Engineer: A glycine lies in a helix at the heart of this site, with no side chain to cover its backbone. The target is a STAS domain-containing protein from Betaproteobacteria, and the binder is a nanobody, numbered sequentially.

Target: MYMHSELIMQEELENDMENSIATCKHTQVALDTLTIADCAGLVEVIRQSLNQGISVVLDLSNCQEVDTAGMQMLVTIQNDPAVNLRVHWTKPSEVVAMKAARLGVQSWINAGFLEN

Starting nanobody: QVQLQESGGGLVQAGGSLRLSCAASGRTSSISGMGWYRQAPGKEREFVATIIRGGSKEYADSVKGRFTISRDNAKNTVYLQMNSLKPEDTAVYYCAAVMPDTSPSGPSIWNGEVYWGQGTQVTVSS

Predicted complex (target, then binder):
Amino acid sequence: MYMHSELIMQEELENDMENSIATCKHTQVALDTLTIADCAGLVEVIRQSLNQGISVVLDLSNCQEVDTAGMQMLVTIQNDPAVNLRVHWTKPSEVVAMKAARLGVQSWINAGFLEN
Amino acid sequence: QVQLQESGGGLVQAGGSLRLSCAASGRTSSISGMGWYRQAPGKEREFVATIIRGGSKEYADSVKGRFTISRDNAKNTVYLQMNSLKPEDTAVYYCAAVMPDTSPSGPSIWNGEVYWGQGTQVTVSS
């Protein structure tokens, strides 16, 4: 099942999710930075999108600065079952990925990742 | 700590346009996002639009395509350009600013502090 079957199943699942995102309402939020200065505003966007039944995709692909508060926000999202089904992110930038590895939270960050 | 001054409201015919402004003063460097909410008579205050520090924007479904939020960082001012106005857009429009929580019991990244303006009336006649 895993290497070959998982790859085929994973590709079909990713295609279904991407098609669902493209045909369902979603909010994409581009984040050039993810620091304590960004968190309150980002929470507001997430809250308003979810209140309207809209899923959220955080675009972390060009994020060039992240601090511990920003990482904590991503971990908190993945830790909250009321939120983690509706909030995901793109493949993180290398800056975010390296910070996650240094903080020991890479598995949490990978769990939120939606492959495009 | 943050004061919000709204302007630009008024009376306009359906199909017309208005531009609302909200100037922030005080400790503006901590502002994480700014936005607009509105409250029509007999209804709860509802979200209209927000723009956050990184420039990302979100709109209520009812205003998408007609309203545009923008920001002038040099003036610490956000704008709401309202086009193709309808009578159902009639409401008091409030500017809001969100900031990091500085609670003494410990900051929460999940709960920010919200500051509100006084509101500006927008009336759209048929």
């Amino acid at each position: 099942m895993y290497m070959h079957s998982e790859l085929i199943m994973q590709e079909e699942l990713e295609n279904d999710m991407e098609n669902s995102i493209a045909t369902c309402k979603h909010t994409q939020v581009a984040l050039d930075t993810l620091t304590i200065a960004d968190c309150a505003g980002l929470v507001e966007v997430i809250r308003q999108s979810l209140n309207q039944g809209i899923s959220v995709v955080l675009d972390l692909s060009n994020c060039q600065e992240v601090d511990t508060a920003g990482m904590q926000m991503l971990v908190t999202i993945q830790n909250d079952p009321a939120v983690n089904l509706r909030v995901h992110w793109t493949k993180p930038s290398e800056v975010v990925a390296m910070k996650a590895a240094r903080l020991g939270v890479q598995s949490w960050i990978n769990a939120g990742f939606l492959e495009n | 700590q943050v004061q919000l001054q709204e302007s630009g409201g008024g009376l306009v015919q359906a199909g017309g346009s208005l531009r609302l402004s909200c100037a922030a003063s005080g400790r503006t460097s901590s502002i994480s996002g700014m936005g607009w909410y509105r409250q029509a008579p007999g209804k709860e205050r509802e979200f209209v639009a927000t723009i956050i520090r990184g420039g990302s924007k979100e709109y209520a479904d009812s205003v998408k395509g007609r309203f545009t939020i923008s920001r002038d960082n040099a003036k610490n001012t956000v704008y709401l350009q309202m086009n193709s106005l309808k009578p159902e857009d009639t409401a008091v429009y409030y500017c809001a600013a969100v900031m990091p929580d500085t609670s003494p019991s410990g900051p929460s990244i999940w709960n920010g502090e919200v500051y509100w303006g006084q509101g500006t009336q927008v009336t759209v006649s048929s």

Analyst: Every structure and outcome here is a computed prediction, with no lab measurement behind it.

Engineer: Would Ser32 to Leu, Arg53 to Tyr and Ser56 to Asn together hurt the nanobody's grip?

Analyst: Yes, predicted binding weakens sharply, and no reliable pose remains. Originally, Ser32 in CDR1 hydrogen-bonds to the target backbone at Ala37, Asp38, Ala40 and that glycine, Gly41. Binder Arg53 rests on target Ala37, and binder Ser56 on target Val29. Leucine lacks serine's hydroxyl, a plausible cause, though the three effects are entangled.

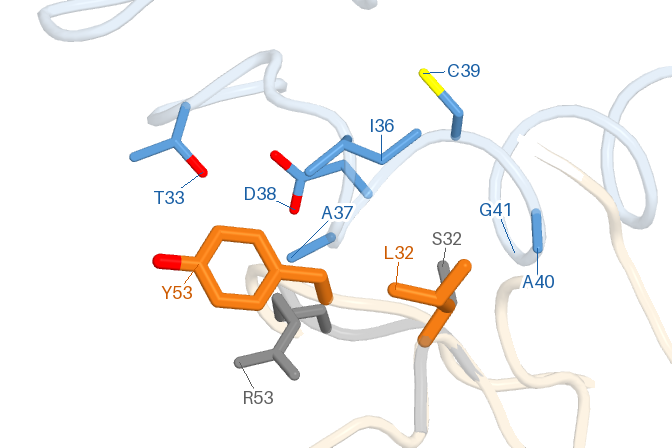
Ser32 to Leu and Arg53 to Tyr near target Ala37 through Gly41, with old side chains gray, new ones orange and target residues blue. Each close-up shows one of several predicted models, with close polar atoms joined by dashes; some don't hold up in repeat predictions, and the text doesn't count them.

Engineer: Give me a call on Glu58 to Leu with Ile109 to Pro: keep, cut, or indifferent?

Analyst: Cut; modelled binding is far worse, with no dependable placement. Binder Glu58 loses the carboxylate that hydrogen-bonds to target Thr27 and Ser49. Binder Ile109 normally lies against target Gln72 and Met73, and proline might distort its loop.

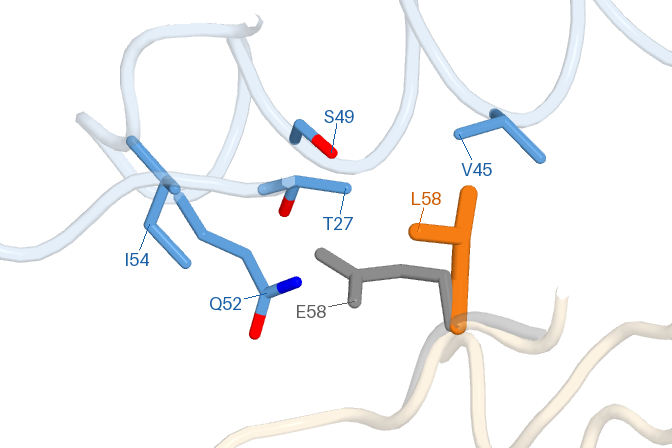
Glu58 to Leu beside target Thr27, Val45 and Ser49.

Engineer: Is binding lower or higher after Gly33 to Arg with Pro100 to Thr?

Analyst: Much lower in the prediction, and the pose is uncertain. Binder Gly33 only grazes target Gly41, as binder Pro100 does target Ile36 and Ala40. Arginine may find no room so near the helix, but threonine could also loosen CDR3.

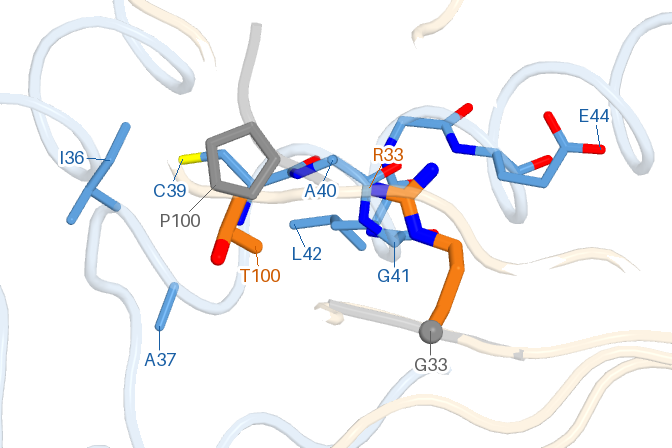
Gly33 to Arg and Pro100 to Thr around target Ile36, Ala40 and Gly41.

Engineer: Which direction does binding take with Ser32 to Ile, Met99 to Leu and Trp110 to Ile?

Analyst: Steeply downward, as computed, without a settled pose. Binder Met99 merely brushes target Ala40, but binder Trp110 spreads across target Val43, Thr76 and Ile77. Losing that broad ring or the Ser32 hydroxyl could each be costly.

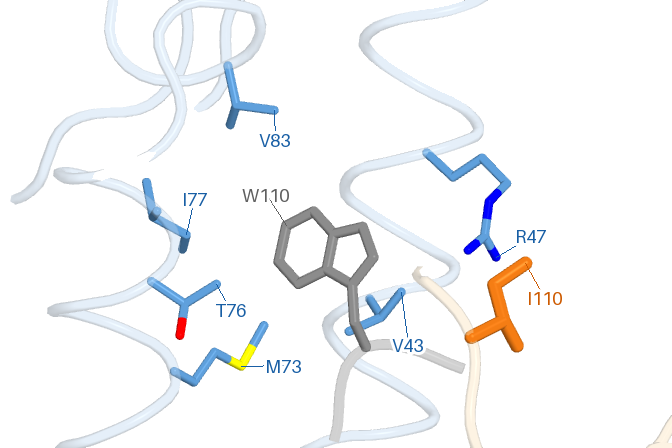
Trp110 to Ile among target Val43, Arg47, Thr76 and Ile77.

Engineer: Judge the Gly112 to Ile mutant: does binding drop?

Analyst: No, predicted binding climbs, and this becomes the working design. The CDR3 glycine hardly reaches target Ala40, whereas isoleucine sits against both Ala40 and Val43, probably covering a nonpolar patch on the helix. Elsewhere, binder Tyr37 gains a hydrogen bond to target Gln48, while binder Glu58 loses one to target Ser49.

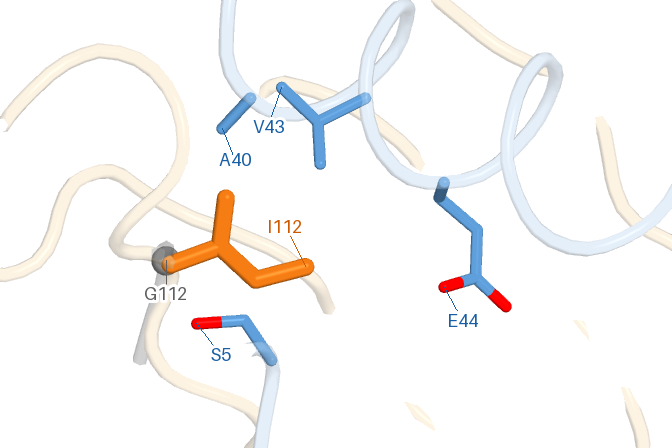
Gly112 to Ile beside target Ala40, Val43 and Glu44.

Engineer: Estimate whether Arg53 to Ile with Ile112 to Val improves, impairs, or maintains binding.

Analyst: It is expected to impair it severely, leaving no trustworthy pose. In the working design, Arg53 forms a salt bridge with target Asp38, which isoleucine cannot. Valine also offers one less carbon to target Ala40 and Val43. Either may contribute.

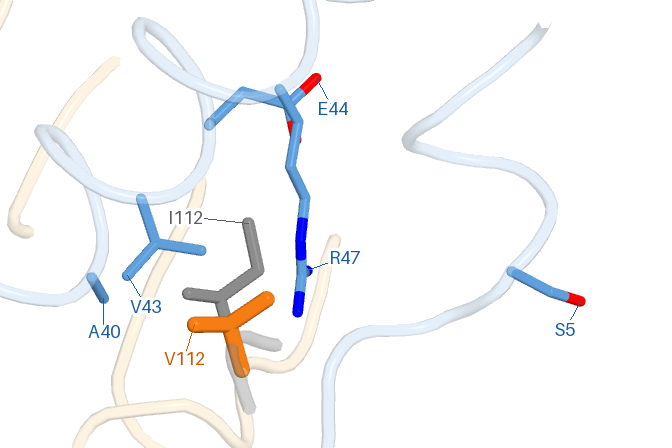
Ile112 to Val near target Ala40 and Val43.

Engineer: Would Lys57 to Thr, Glu58 to Ile and Asn111 to Asp hurt the grip?

Analyst: No, the modelled grip improves, and all three join the working design. Binder position 58 trades a hydrogen bond to target Thr27 for packing against Val45, Gln48 and Ser49, suggesting that this surface suits a nonpolar side chain. Binder Thr57 just skims target Thr27, and binder position 111 makes no lasting contact either way. Still, no mutation is isolated.

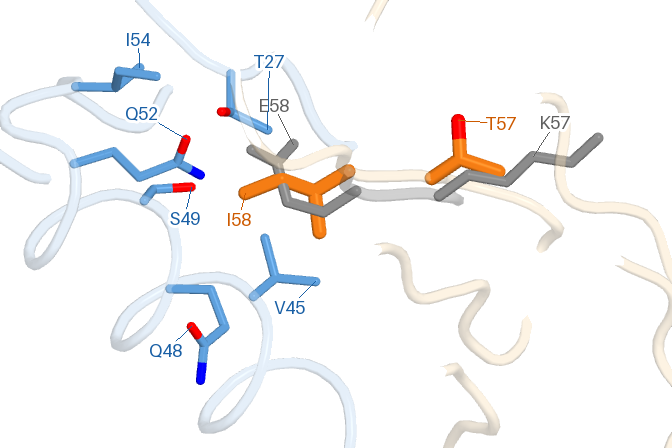
Glu58 to Ile and Lys57 to Thr near target Thr27, Val45, Gln48 and Ser49.

Engineer: Keep, cut, or indifferent on Pro100 to Val with Ile109 to Leu?

Analyst: Cut; computed binding worsens greatly, and placement becomes unreliable. Binder Ile109 nestles against target Cys39, Met73 and Thr76, where leucine's different branching may fit poorly. Alternatively, Pro100 may brace CDR3 despite its light contact.

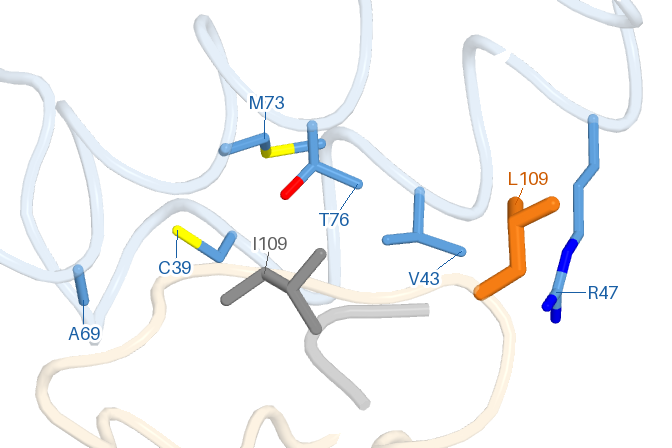
Ile109 to Leu among target Cys39, Met73 and Thr76.

Engineer: Is binding lower or higher after Thr50 to Asn?

Analyst: Predicted lower, so threonine stays. It packs against target Glu44, which asparagine scarcely meets, and binder Arg53 loses its salt bridge to target Asp38. Threonine's compact, branched shape seems to fit better than an amide.

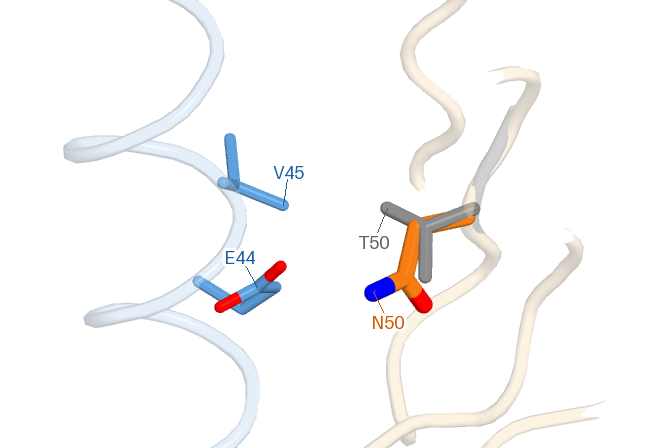
Thr50 to Asn beside target Glu44 and Val45.

Engineer: For Arg53 to Val, which way does binding move?

Analyst: Downward in the prediction, so it is set aside. Arginine's packing on target Ala37 and salt bridge to Asp38 give way to glancing contacts. Valine apparently gives up both with too little in return, although binder Pro100 settles onto target Ala40.

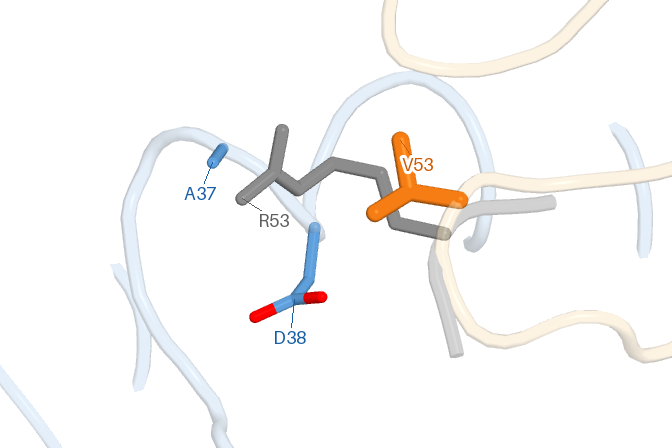
Arg53 to Val beside target Ala37 and Asp38.

Engineer: Judge Ser32 to Phe with Val98 to Asn: does binding drop?

Analyst: Yes, modelled binding drops heavily, with no clear pose. Phenylalanine puts a bulky ring where serine meets the target backbone, and asparagine puts a polar group where valine lies on target Ala40 and Glu44. Both could disturb the close fit.

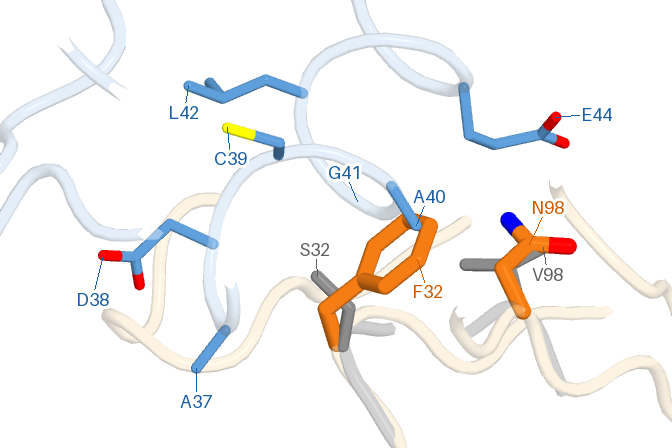
Ser32 to Phe and Val98 to Asn around target Ala40, Gly41 and Glu44.

Engineer: Does Ile52 to Leu with Arg53 to Ala improve, impair, or maintain binding?

Analyst: It is expected to improve it, and both enter the working design. Binder position 52 stays on target Gly41 while shifting from Val45 to Leu42. Binder Ala53 still meets target Ala37, and although the salt bridge goes, the backbone of binder Gly54 now hydrogen-bonds to target Asp38. Binder Ser56 moves from target Val29 to Leu31. CDR2 appears to reseat, outweighing lost contacts at binder Tyr37 and Thr50, but neither mutation earns sole credit.

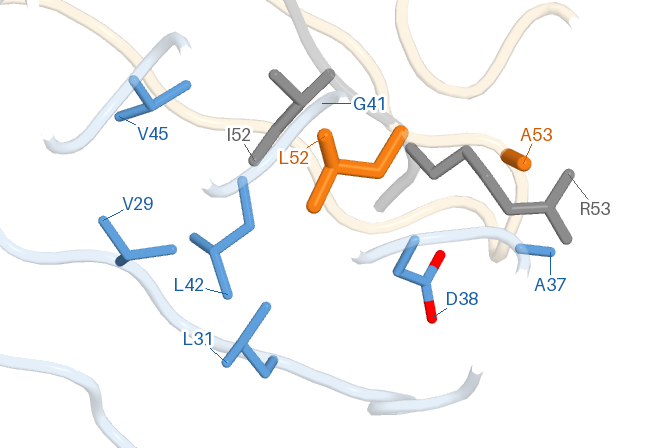
Ile52 to Leu and Arg53 to Ala near target Ala37, Asp38, Gly41 and Leu42.

Engineer: Would Met99 to Gln hurt the grip?

Analyst: No, predicted binding holds about steady, and the working design keeps methionine. Both side chains only brush target Ala40, which may be why the added polarity matters little.

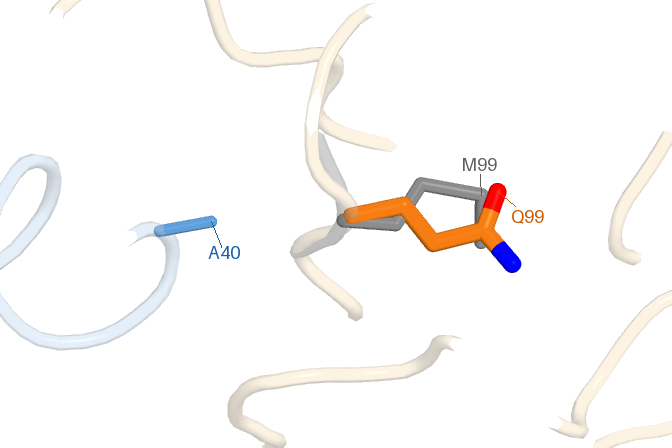
Met99 to Gln beside target Ala40.

Engineer: Your call on Ser56 to Arg with Ile58 to Phe?

Analyst: Cut; computed binding is much poorer, and the pose is unresolved. Binder Ser56 touches target Leu31 and hydrogen-bonds to the Asp32 backbone, while binder Ile58 lies on target Val29 and Val45. Both replacements are larger, so crowding is plausible.

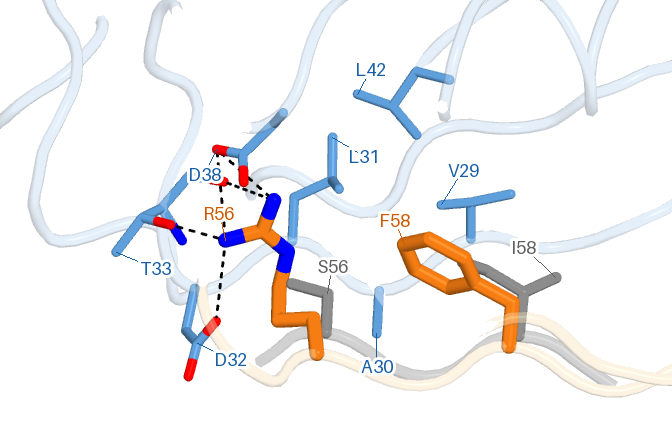
Ser56 to Arg and Ile58 to Phe near target Val29, Leu31 and Asp32.

Engineer: Is binding lower or higher after Ser32 to Gln?

Analyst: Far lower, as modelled. Serine bonds to the target backbone at Ala37, Asp38, Ala40 and Gly41. Glutamine keeps the Ala40 bond and reaches Ile36 but forfeits the rest, and binder Leu52 loses target Leu42. This lone mutation suggests that polarity is insufficient without serine's short reach.

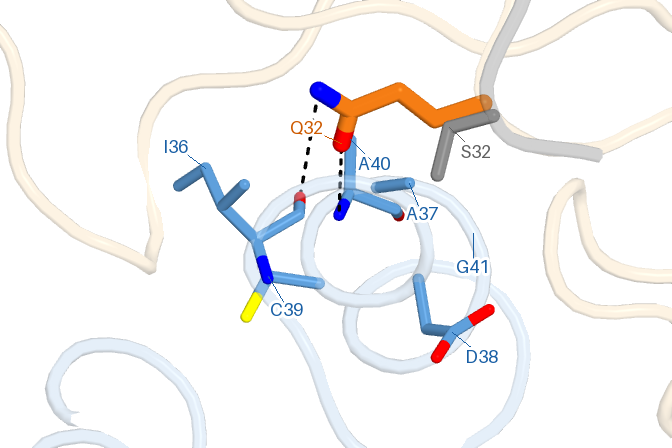
Ser32 to Gln along target Ile36 through Gly41.

Engineer: Which direction for Ser32 to Lys with Ile109 to Thr?

Analyst: Sharply downward for predicted binding, with no convincing pose. Lysine is probably too long for serine's niche, and threonine offers target Met73 less nonpolar surface than isoleucine does.

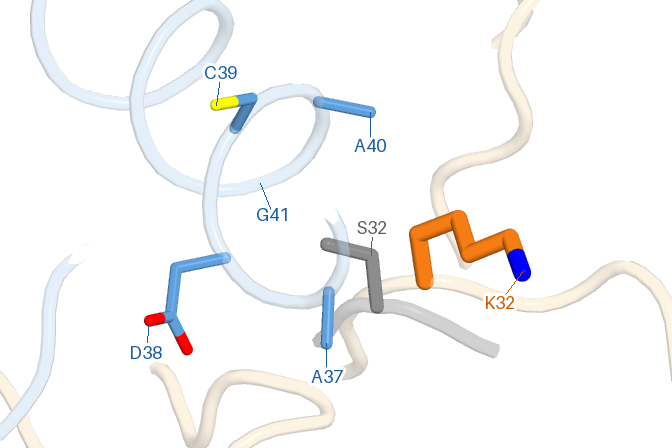
Ser32 to Lys along target Ala37 through Gly41.

Engineer: Which design ranks best overall?

Analyst: The one carrying Ile52 to Leu, Arg53 to Ala, Lys57 to Thr, Glu58 to Ile, Asn111 to Asp and Gly112 to Ile. Its interface is confidently predicted and ranks far above the start.

Final nanobody: QVQLQESGGGLVQAGGSLRLSCAASGRTSSISGMGWYRQAPGKEREFVATILAGGSTIYADSVKGRFTISRDNAKNTVYLQMNSLKPEDTAVYYCAAVMPDTSPSGPSIWDIEVYWGQGTQVTVSS

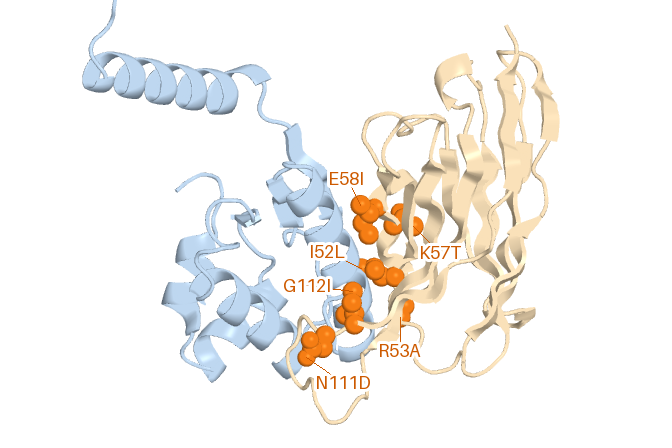
The final complex, with the target pale blue, the binder pale orange and side chains differing from the start as orange spheres.

Engineer: What does this target want from a binder?

Analyst: The predictions favor a small hydroxyl at binder position 32, facing the target backbone from Ala37 to Gly41. Around it they favor fitted nonpolar side chains. In CDR2, Leu52 covers target Gly41 and Leu42, and Ile58 covers target Val29 and Val45. In CDR3, Val98 and Ile112 meet target Ala40 and Glu44, Ile109 meets target Met73, and Trp110 spans target Val43 and Ile77. Of the gains, only Ile112 is isolated.

They disfavor larger residues at binder position 32, asparagine at 50 and valine at 53, although alanine there does well alongside Leu52. Added bulk at 33, 56 or 58 and replacements of Pro100, Ile109 or Trp110 also look risky, but that evidence comes only from combined mutations.